The target is the tRNA(fMet)-specific endonuclease VapC.

Target sequence: MYLLDTHYCSLILLENQAIIQTIEQIGETNIATSVITAGELIYMAENSKNKQQNLSLINHFIEDIRVYYIDEEIAKVYGQIKAALIKEFGPQQKTKRKTTKITELGFDENDLWIAAITRFHDLTLVTSDSDFTRIQTVINLTLENWRT

Starting binder: RRRPGEREPRRGGGETDEERFARMLEEFSEPENKENLAELFHDDLAESDPEFAEDVRGMIEDAEELRRRREERR

Folding the sequences together gives this model.
Amino acid sequence: MYLLDTHYCSLILLENQAIIQTIEQIGETNIATSVITAGELIYMAENSKNKQQNLSLINHFIEDIRVYYIDEEIAKVYGQIKAALIKEFGPQQKTKRKTTKITELGFDENDLWIAAITRFHDLTLVTSDSDFTRIQTVINLTLENWRT
Amino acid sequence: RRRPGEREPRRGGGETDEERFARMLEEFSEPENKENLAELFHDDLAESDPEFAEDVRGMIEDAEELRRRREERR
Repeated sequence: MYLLDTHYCSLILLENQAIIQTIEQIGETNIATSVITAGELIYMAENSKNKQQNLSLINHFIEDIRVYYIDEEIAKVYGQIKAALIKEFGPQQKTKRKTTKITELGFDENDLWIAAITRFHDLTLVTSDSDFTRIQTVINLTLENWRT
Repeated sequence: RRRPGEREPRRGGGETDEERFARMLEEFSEPENKENLAELFHDDLAESDPEFAEDVRGMIEDAEELRRRREERR
């Protein structure tokens, strides 16, 4: 099962032929996205010029793809990832780590949630975002980049 | 057995996964929808995938030309 990030979902929506061919080869049964990506796509549509039509298109896409949610098990994995990243990339002093925001270390909170979903369900995350390579240093993640 | 924490795609009356995917792409391929989606993702693509952003710009130009032709035929 392949979990597509926001960028790869945009490539499907725009009918990038290389990505569509890859999905056809893998099988359409084997693709999914996360509720995190769904939220990002909806935010982009809400903030767009042709909002109502873009919301309709984005909602149809979300309805027609497998979606992974967040629950308590995912939250446990998220907390483990975040603590490990702050320990690995944050300050050495324990009291300073307690006030360190993950964004100060160059991570997006949404990426941590996507990583937690990916790890808990043992998925393959499809992304070209190098931030996941940094996350991969503290947790076992299977990553693929379909633009190579 | 279904894993907790996921939602399956919407199924339309015995539709296969292949048929669902093709139906979804057919909707996105409509010229007006292509133009809207191209505008929606333009800034992100220009930064992250400039080669594909150029392809998308061509999609917008094709959609504008088609609309202009329809107006001329009225």

All structures and outcomes here are model predictions, not experimental results.

## Trial 1

Problem: What does Phe21Tyr/Asp44Thr, in binder helices 1 and 2, do to the starting design?

Solution: Predicted affinity is about level, so the start remains the parent, the running best on which edits are made. Tyr21 keeps contact with target Ile23 and Glu28 but loses Ile12 and Ile31. Binder position 44 only grazes target Met44 with either side chain.

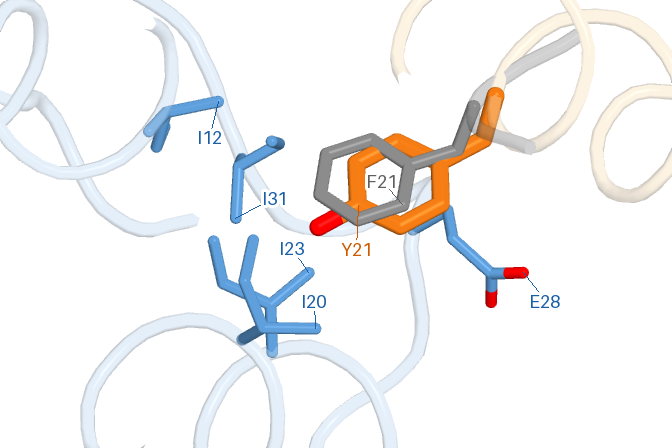
Phe21Tyr, with the old side chain gray, the new one orange, and target Ile12, Ile23, Glu28 and Ile31 blue. Dashes in these pictures mark polar contacts in a single prediction; some don't hold up in repeat predictions, and the text doesn't count them.

## Trial 2

Problem: How does Arg10Asn/Arg23Lys/Asn36Asp fare, spanning the binder's opening loop and first two helices?

Solution: Predicted binding is far weaker, and the parent stays. Arg10 loses its salt bridges to target Glu63 and Asp64, and Arg23 its bridge to Asp64. Asp36 still hydrogen-bonds to target Asn50, so disengagement from the acidic pair is the likelier cause.

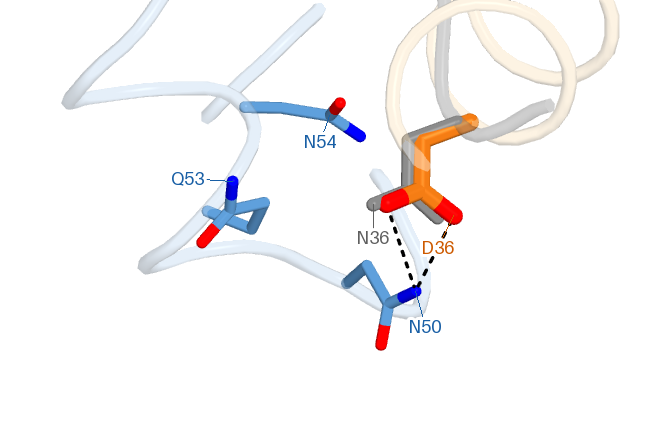
Asn36Asp beside target Asn50, Gln53 and Asn54.

## Trial 3

Problem: What follows from Asn36Gln/Phe41Leu, both in helix 2?

Solution: The pair is computed to be roughly neutral and is not kept. Binder Leu41 holds target Ser10, Leu13 and Leu14 but no longer reaches target Leu41 or Met44. Gln36 preserves the hydrogen bond to target Asn50 and adds contact with Gln53.

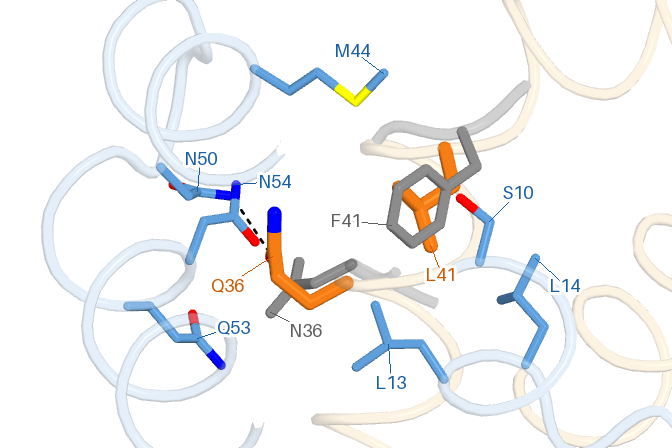
Phe41Leu and Asn36Gln with target Ser10, Leu13, Leu14, Met44 and Asn50.

## Trial 4

Problem: Glu6Trp/Leu40Phe puts aromatic rings in the loop and helix 2. What is the effect?

Solution: The variant is about equal by the score, leaving the parent in place. Trp6 trades a salt bridge to target Arg66 and a hydrogen bond to Tyr68 for wider packing. Phe40 additionally reaches target Ala45 and Ser48. These gains and losses may cancel.

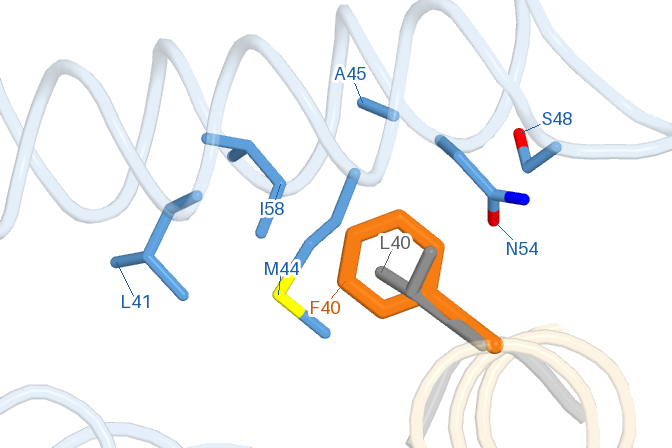
Leu40Phe among target Met44, Ala45, Ser48, Asn54 and Ile58.

## Trial 5

Problem: How does Glu6Met/Phe21Trp/Lys34Leu, across the loop and first two helices, compare with the parent?

Solution: The modelled interface improves, and all three edits carry forward. Trp21 retains target Ile12, Ile23 and Ile31 and adds a hydrogen bond to Glu24, which phenylalanine cannot donate. Met6 lies against target Arg66 and Tyr68, and binder Leu34 against target Leu14, each giving up a salt bridge. The gain cannot be assigned to one edit.

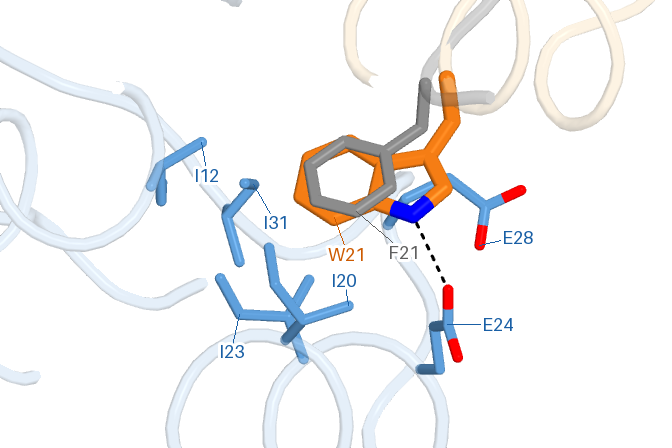
Phe21Trp among target Ile12, Ile20, Ile23, Glu24 and Ile31.

## Trial 6

Problem: What happens with Arg7Ala/Arg20Lys, in the loop and helix 1?

Solution: Predicted affinity falls, and both edits are dropped. Ala7 keeps its backbone pairing with target Val67 but loses the hydrogen bond to the Ile62 backbone. Lys20 likewise loses one to the backbone of target Asp64. Arginine's long reach and hydrogen-donating tip probably suit these carbonyls.

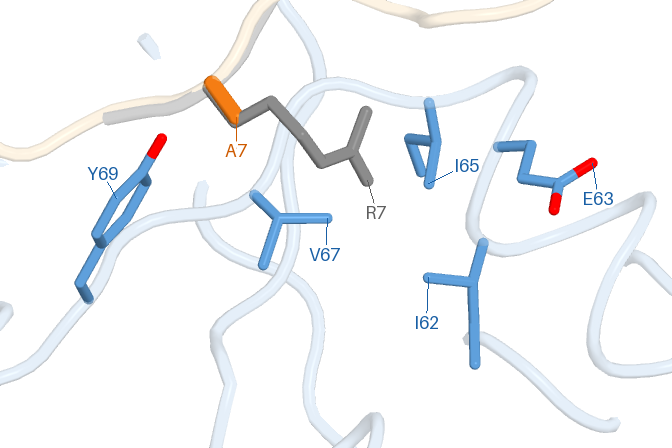
Arg7Ala beside target Ile62, Val67 and Tyr69.

## Trial 7

Problem: Where does Gly5Val/Arg23Tyr, also in the loop and helix 1, leave the design?

Solution: It is inferior by the score, so the parent stands. Val5 keeps the backbone bond to target Tyr69 and touches His121, but Tyr23 loses the salt bridge to target Asp64. Binder Arg10 also loses its bridges, and new ones from binder Arg11 and Asp17 apparently do not compensate.

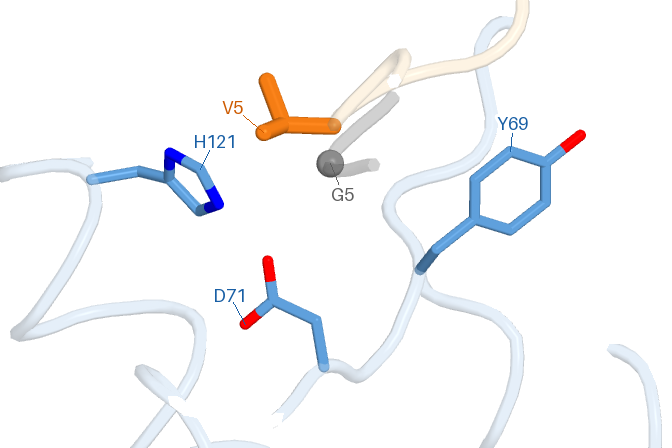
Gly5Val near target Tyr69, Asp71 and His121.

## Trial 8

Problem: What does Asp44Asn/Met59Ala do in helices 2 and 3?

Solution: Predicted binding is stronger, making this the new parent. Asn44 still rests on target Met44, while Ala59 keeps target Leu14 and releases Asn16. Binder Leu45 gains target His7 and Met44, and binder Phe52 gains target Ser10. Removing charge or bulk may let these neighbours settle closer.

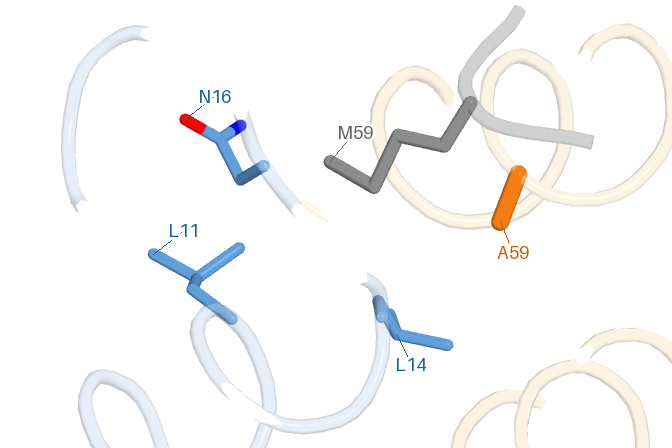
Met59Ala beside target Leu11, Leu14 and Asn16.

## Trial 9

Problem: How do the loop and helix 1 respond to Arg10Thr/Met24Arg/Phe28Tyr?

Solution: The modelled interface deteriorates, and the edits are discarded. Thr10 keeps the backbone bond to target Glu63 but cannot form salt bridges. Arg24 leaves target Phe61 and Asp64 to pair with Glu15, while Tyr28 reproduces the old ring's contacts. The losses at binder positions 10 and 24 are plausible causes.

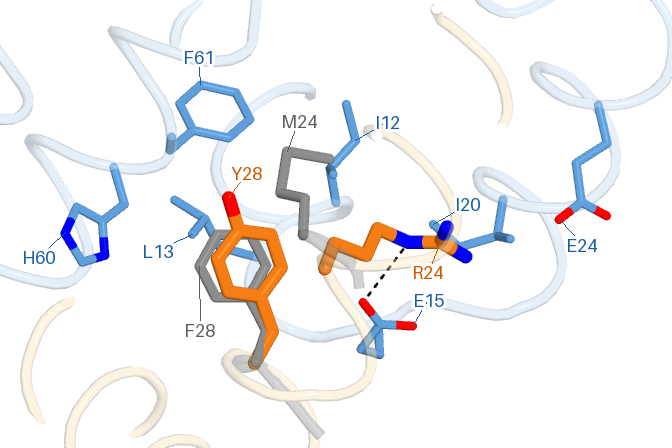
Phe28Tyr and Met24Arg with target Leu13, Glu15 and Phe61.

## Trial 10

Problem: What comes of Arg20Trp/Leu34Phe/Asn36Thr, in helices 1 and 2?

Solution: The set is computed to be highly unfavorable and is rejected. In the parent, Arg20 hydrogen-bonds to the target's Asp64 backbone, Leu34 touches target Leu14, and Asn36 bonds to target Asn50 and Gln53. The variant cannot be placed reliably, so its contacts offer no explanation.

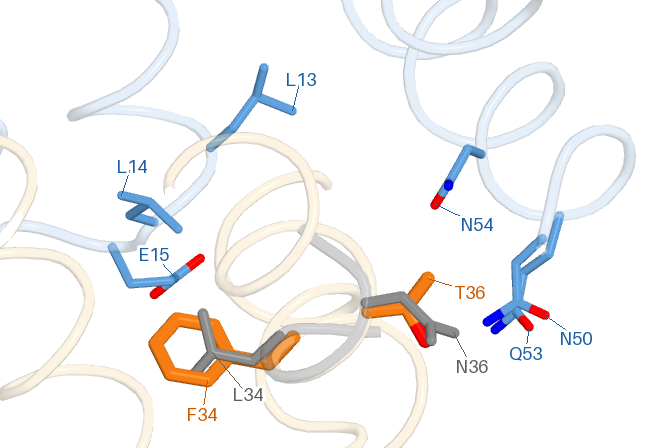
Asn36Thr and Leu34Phe laid onto the parent's pose, near target Leu14, Asn50 and Gln53.

## Trial 11

Problem: What is the result of Pro9Glu/Arg10Lys/Ala59Val, in the loop and helix 3?

Solution: Predicted binding is weaker, and the parent is retained. Glu9 adds a salt bridge to target Arg66, and Val59 still touches target Leu14. Lys10, although positive, loses the bridges to target Glu63 and Asp64, suggesting that arginine's shape matters as well as its charge. Losing proline may also loosen the loop.

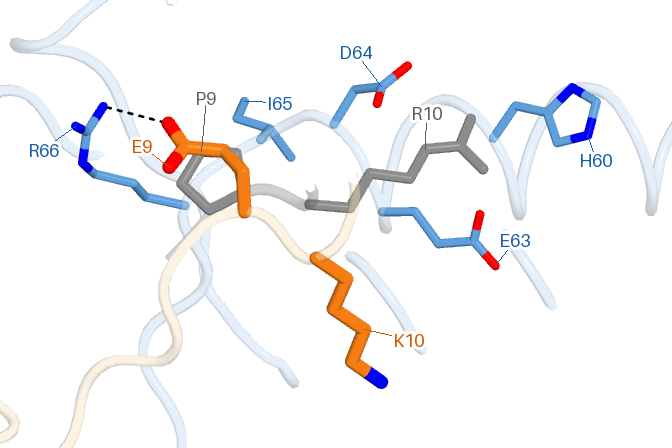
Pro9Glu and Arg10Lys beside target Glu63, Asp64 and Arg66.

## Trial 12

Problem: How does Trp21Phe/Leu34Phe, in helices 1 and 2, turn out?

Solution: Predicted affinity falls, so neither edit stays. Phe21 still sits among the target's isoleucines but loses the hydrogen bond to Glu24. Phe34 touches target Leu14 as leucine does, while binder Leu25 and Phe28 lose target Glu15. Either edit could be responsible.

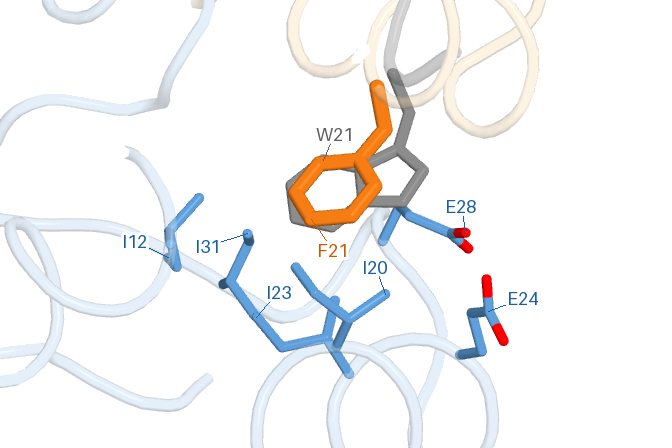
Trp21Phe among target Ile12, Ile20, Ile23, Glu24 and Ile31.

## Trial 13

Problem: What does Glu8Tyr/Leu40Asp, in the loop and helix 2, do to the design?

Solution: By the score it is inferior, and the parent remains. Tyr8 gives up a salt bridge to target Arg66. Asp40 loses target Asn54 and Ile58, lying instead against Met44 and Ser48. A carboxylate is probably costly to strip of water in this partly hydrophobic site.

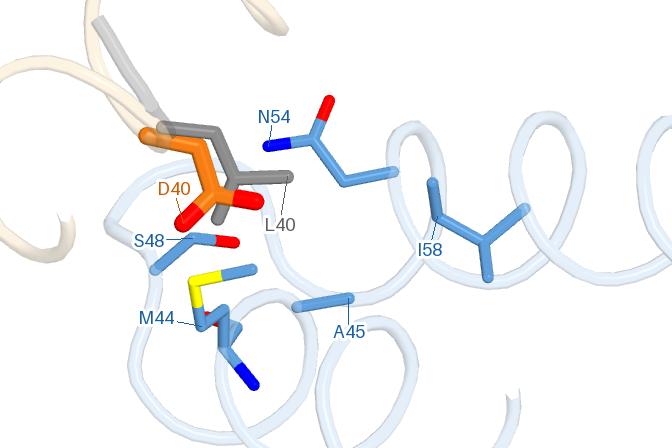
Leu40Asp among target Met44, Ser48, Asn54 and Ile58.

## Trial 14

Problem: How does Glu18His/Leu25Lys/Val56Leu fare in helices 1 and 3?

Solution: The modelled interface deteriorates, and the set is dropped. His18 removes a negative charge near target Glu28, Lys25 adds a salt bridge to target Glu24, and Leu56 meets target Leu14 more fully. These contacts all look helpful and do not explain the result.

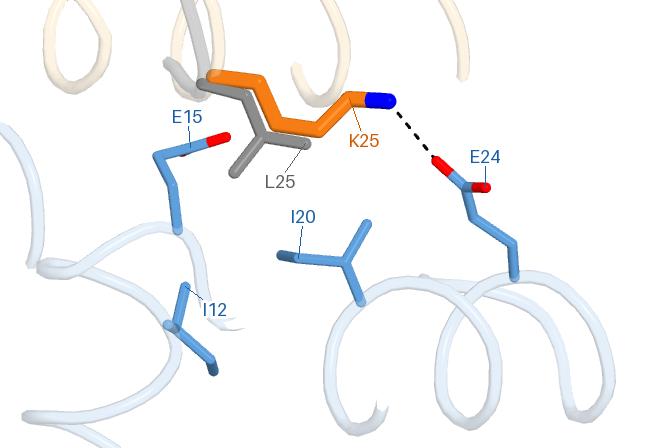
Leu25Lys beside target Ile12, Glu15, Ile20 and Glu24.

## Trial 15

Problem: What follows from Phe41Leu/Asp62Leu, in helices 2 and 3?

Solution: Predicted affinity rises, and both edits join the parent. Binder Leu41 covers target Ser10, Leu13 and Leu14, a smaller patch than phenylalanine's. Leu62 only brushes target Glu15, which binder Leu34 now also touches. Phe41Leu is part of a neutral pair in trial 3, so removing a negative charge near Glu15 may be what helps, though neither edit is isolated.

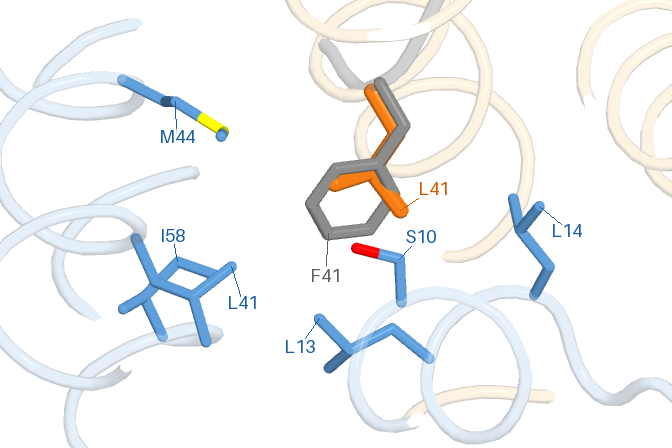
Phe41Leu among target Ser10, Leu13, Leu14, Leu41 and Met44.

## Trial 16

Problem: What is the effect of Asn36Ser/Leu37Asp, at adjacent positions in helix 2?

Solution: Predicted binding is much weaker, and the edits are rejected. The parent's Asn36 hydrogen-bonds to target Asn50, and its Leu37 lies against target Leu13 and Leu57. A charge beside those leucines is a likely problem, but the variant has no dependable modelled position to confirm it.

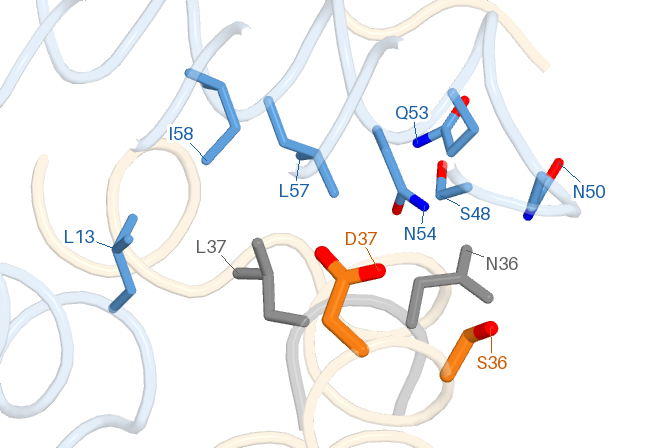
Leu37Asp and Asn36Ser laid onto the parent's pose, near target Leu13, Asn50 and Leu57.

## Trial 17

Problem: How does Trp21Phe/Leu34Phe behave in a parent that now carries Leu41 and Leu62?

Solution: Predicted affinity falls sharply, and the parent is kept. Phe21 again lacks the hydrogen bond to target Glu24, and binder Phe34 and Phe28 both lose target Glu15. This supports the pairing of Trp21 with Leu34, although the contacts do not clearly explain the larger penalty.

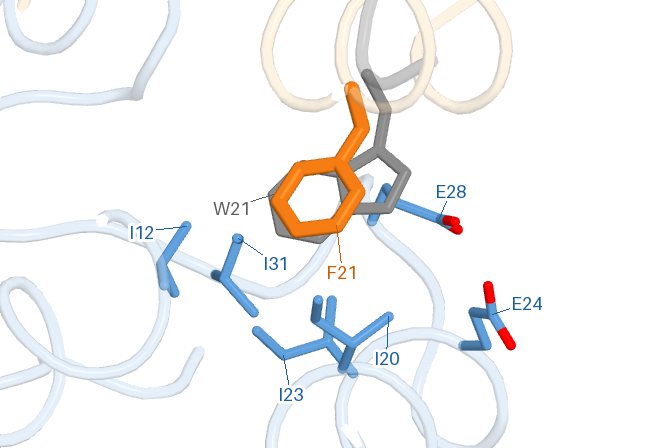
Trp21Phe with target Ile12, Ile23, Glu24, Glu28 and Ile31.

## What the predictions favor

The best design comes from trial 15 and is far superior to the start by the score, with a confidently predicted interface. It carries Glu6Met/Phe21Trp/Lys34Leu/Phe41Leu/Asp44Asn/Met59Ala/Asp62Leu.

Final binder: RRRPGMREPRRGGGETDEERWARMLEEFSEPENLENLAELLHDNLAESDPEFAEDVRGAIELAEELRRRREERR

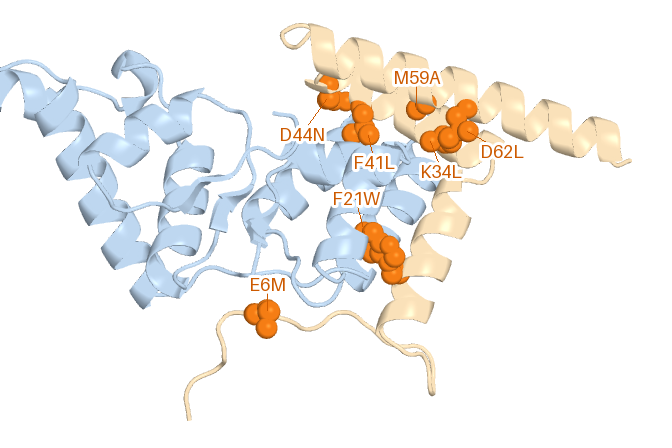
The final complex, with the target pale blue, the binder pale orange and side chains that differ from the start as orange spheres.

In the binder's loop and first helix, the predictions favor backbone pairing with target Glu63, Val67 and Tyr69, supported by arginines. Binder Arg7 and Arg20 bond to the target's backbone, while Arg10 and Arg23 engage its acidic Glu63 and Asp64 patch. Every variant replacing one of them is computed to be unfavorable, even with lysine, though always alongside other edits.

Along the helices, the predictions favor hydrophobic side chains: binder Met24 and Phe28 on target Phe61, and leucines at binder positions 34, 37, 40 and 41 across target Leu13, Leu14, Met44, Leu57 and Ile58. Tryptophan at binder position 21, favored together with Leu34, both covers the target's isoleucines and bonds to its Glu24. Binder Asn36 supplies a hydrogen bond to target Asn50, and uncharged residues at binder positions 44 and 62, with a small one at 59, accompany predicted gains.

The predictions argue against removing the interface arginines, putting aspartate at binder position 37 or 40, and using phenylalanine at both 21 and 34. A larger side chain or an extra salt bridge is no guarantee of stronger predicted binding.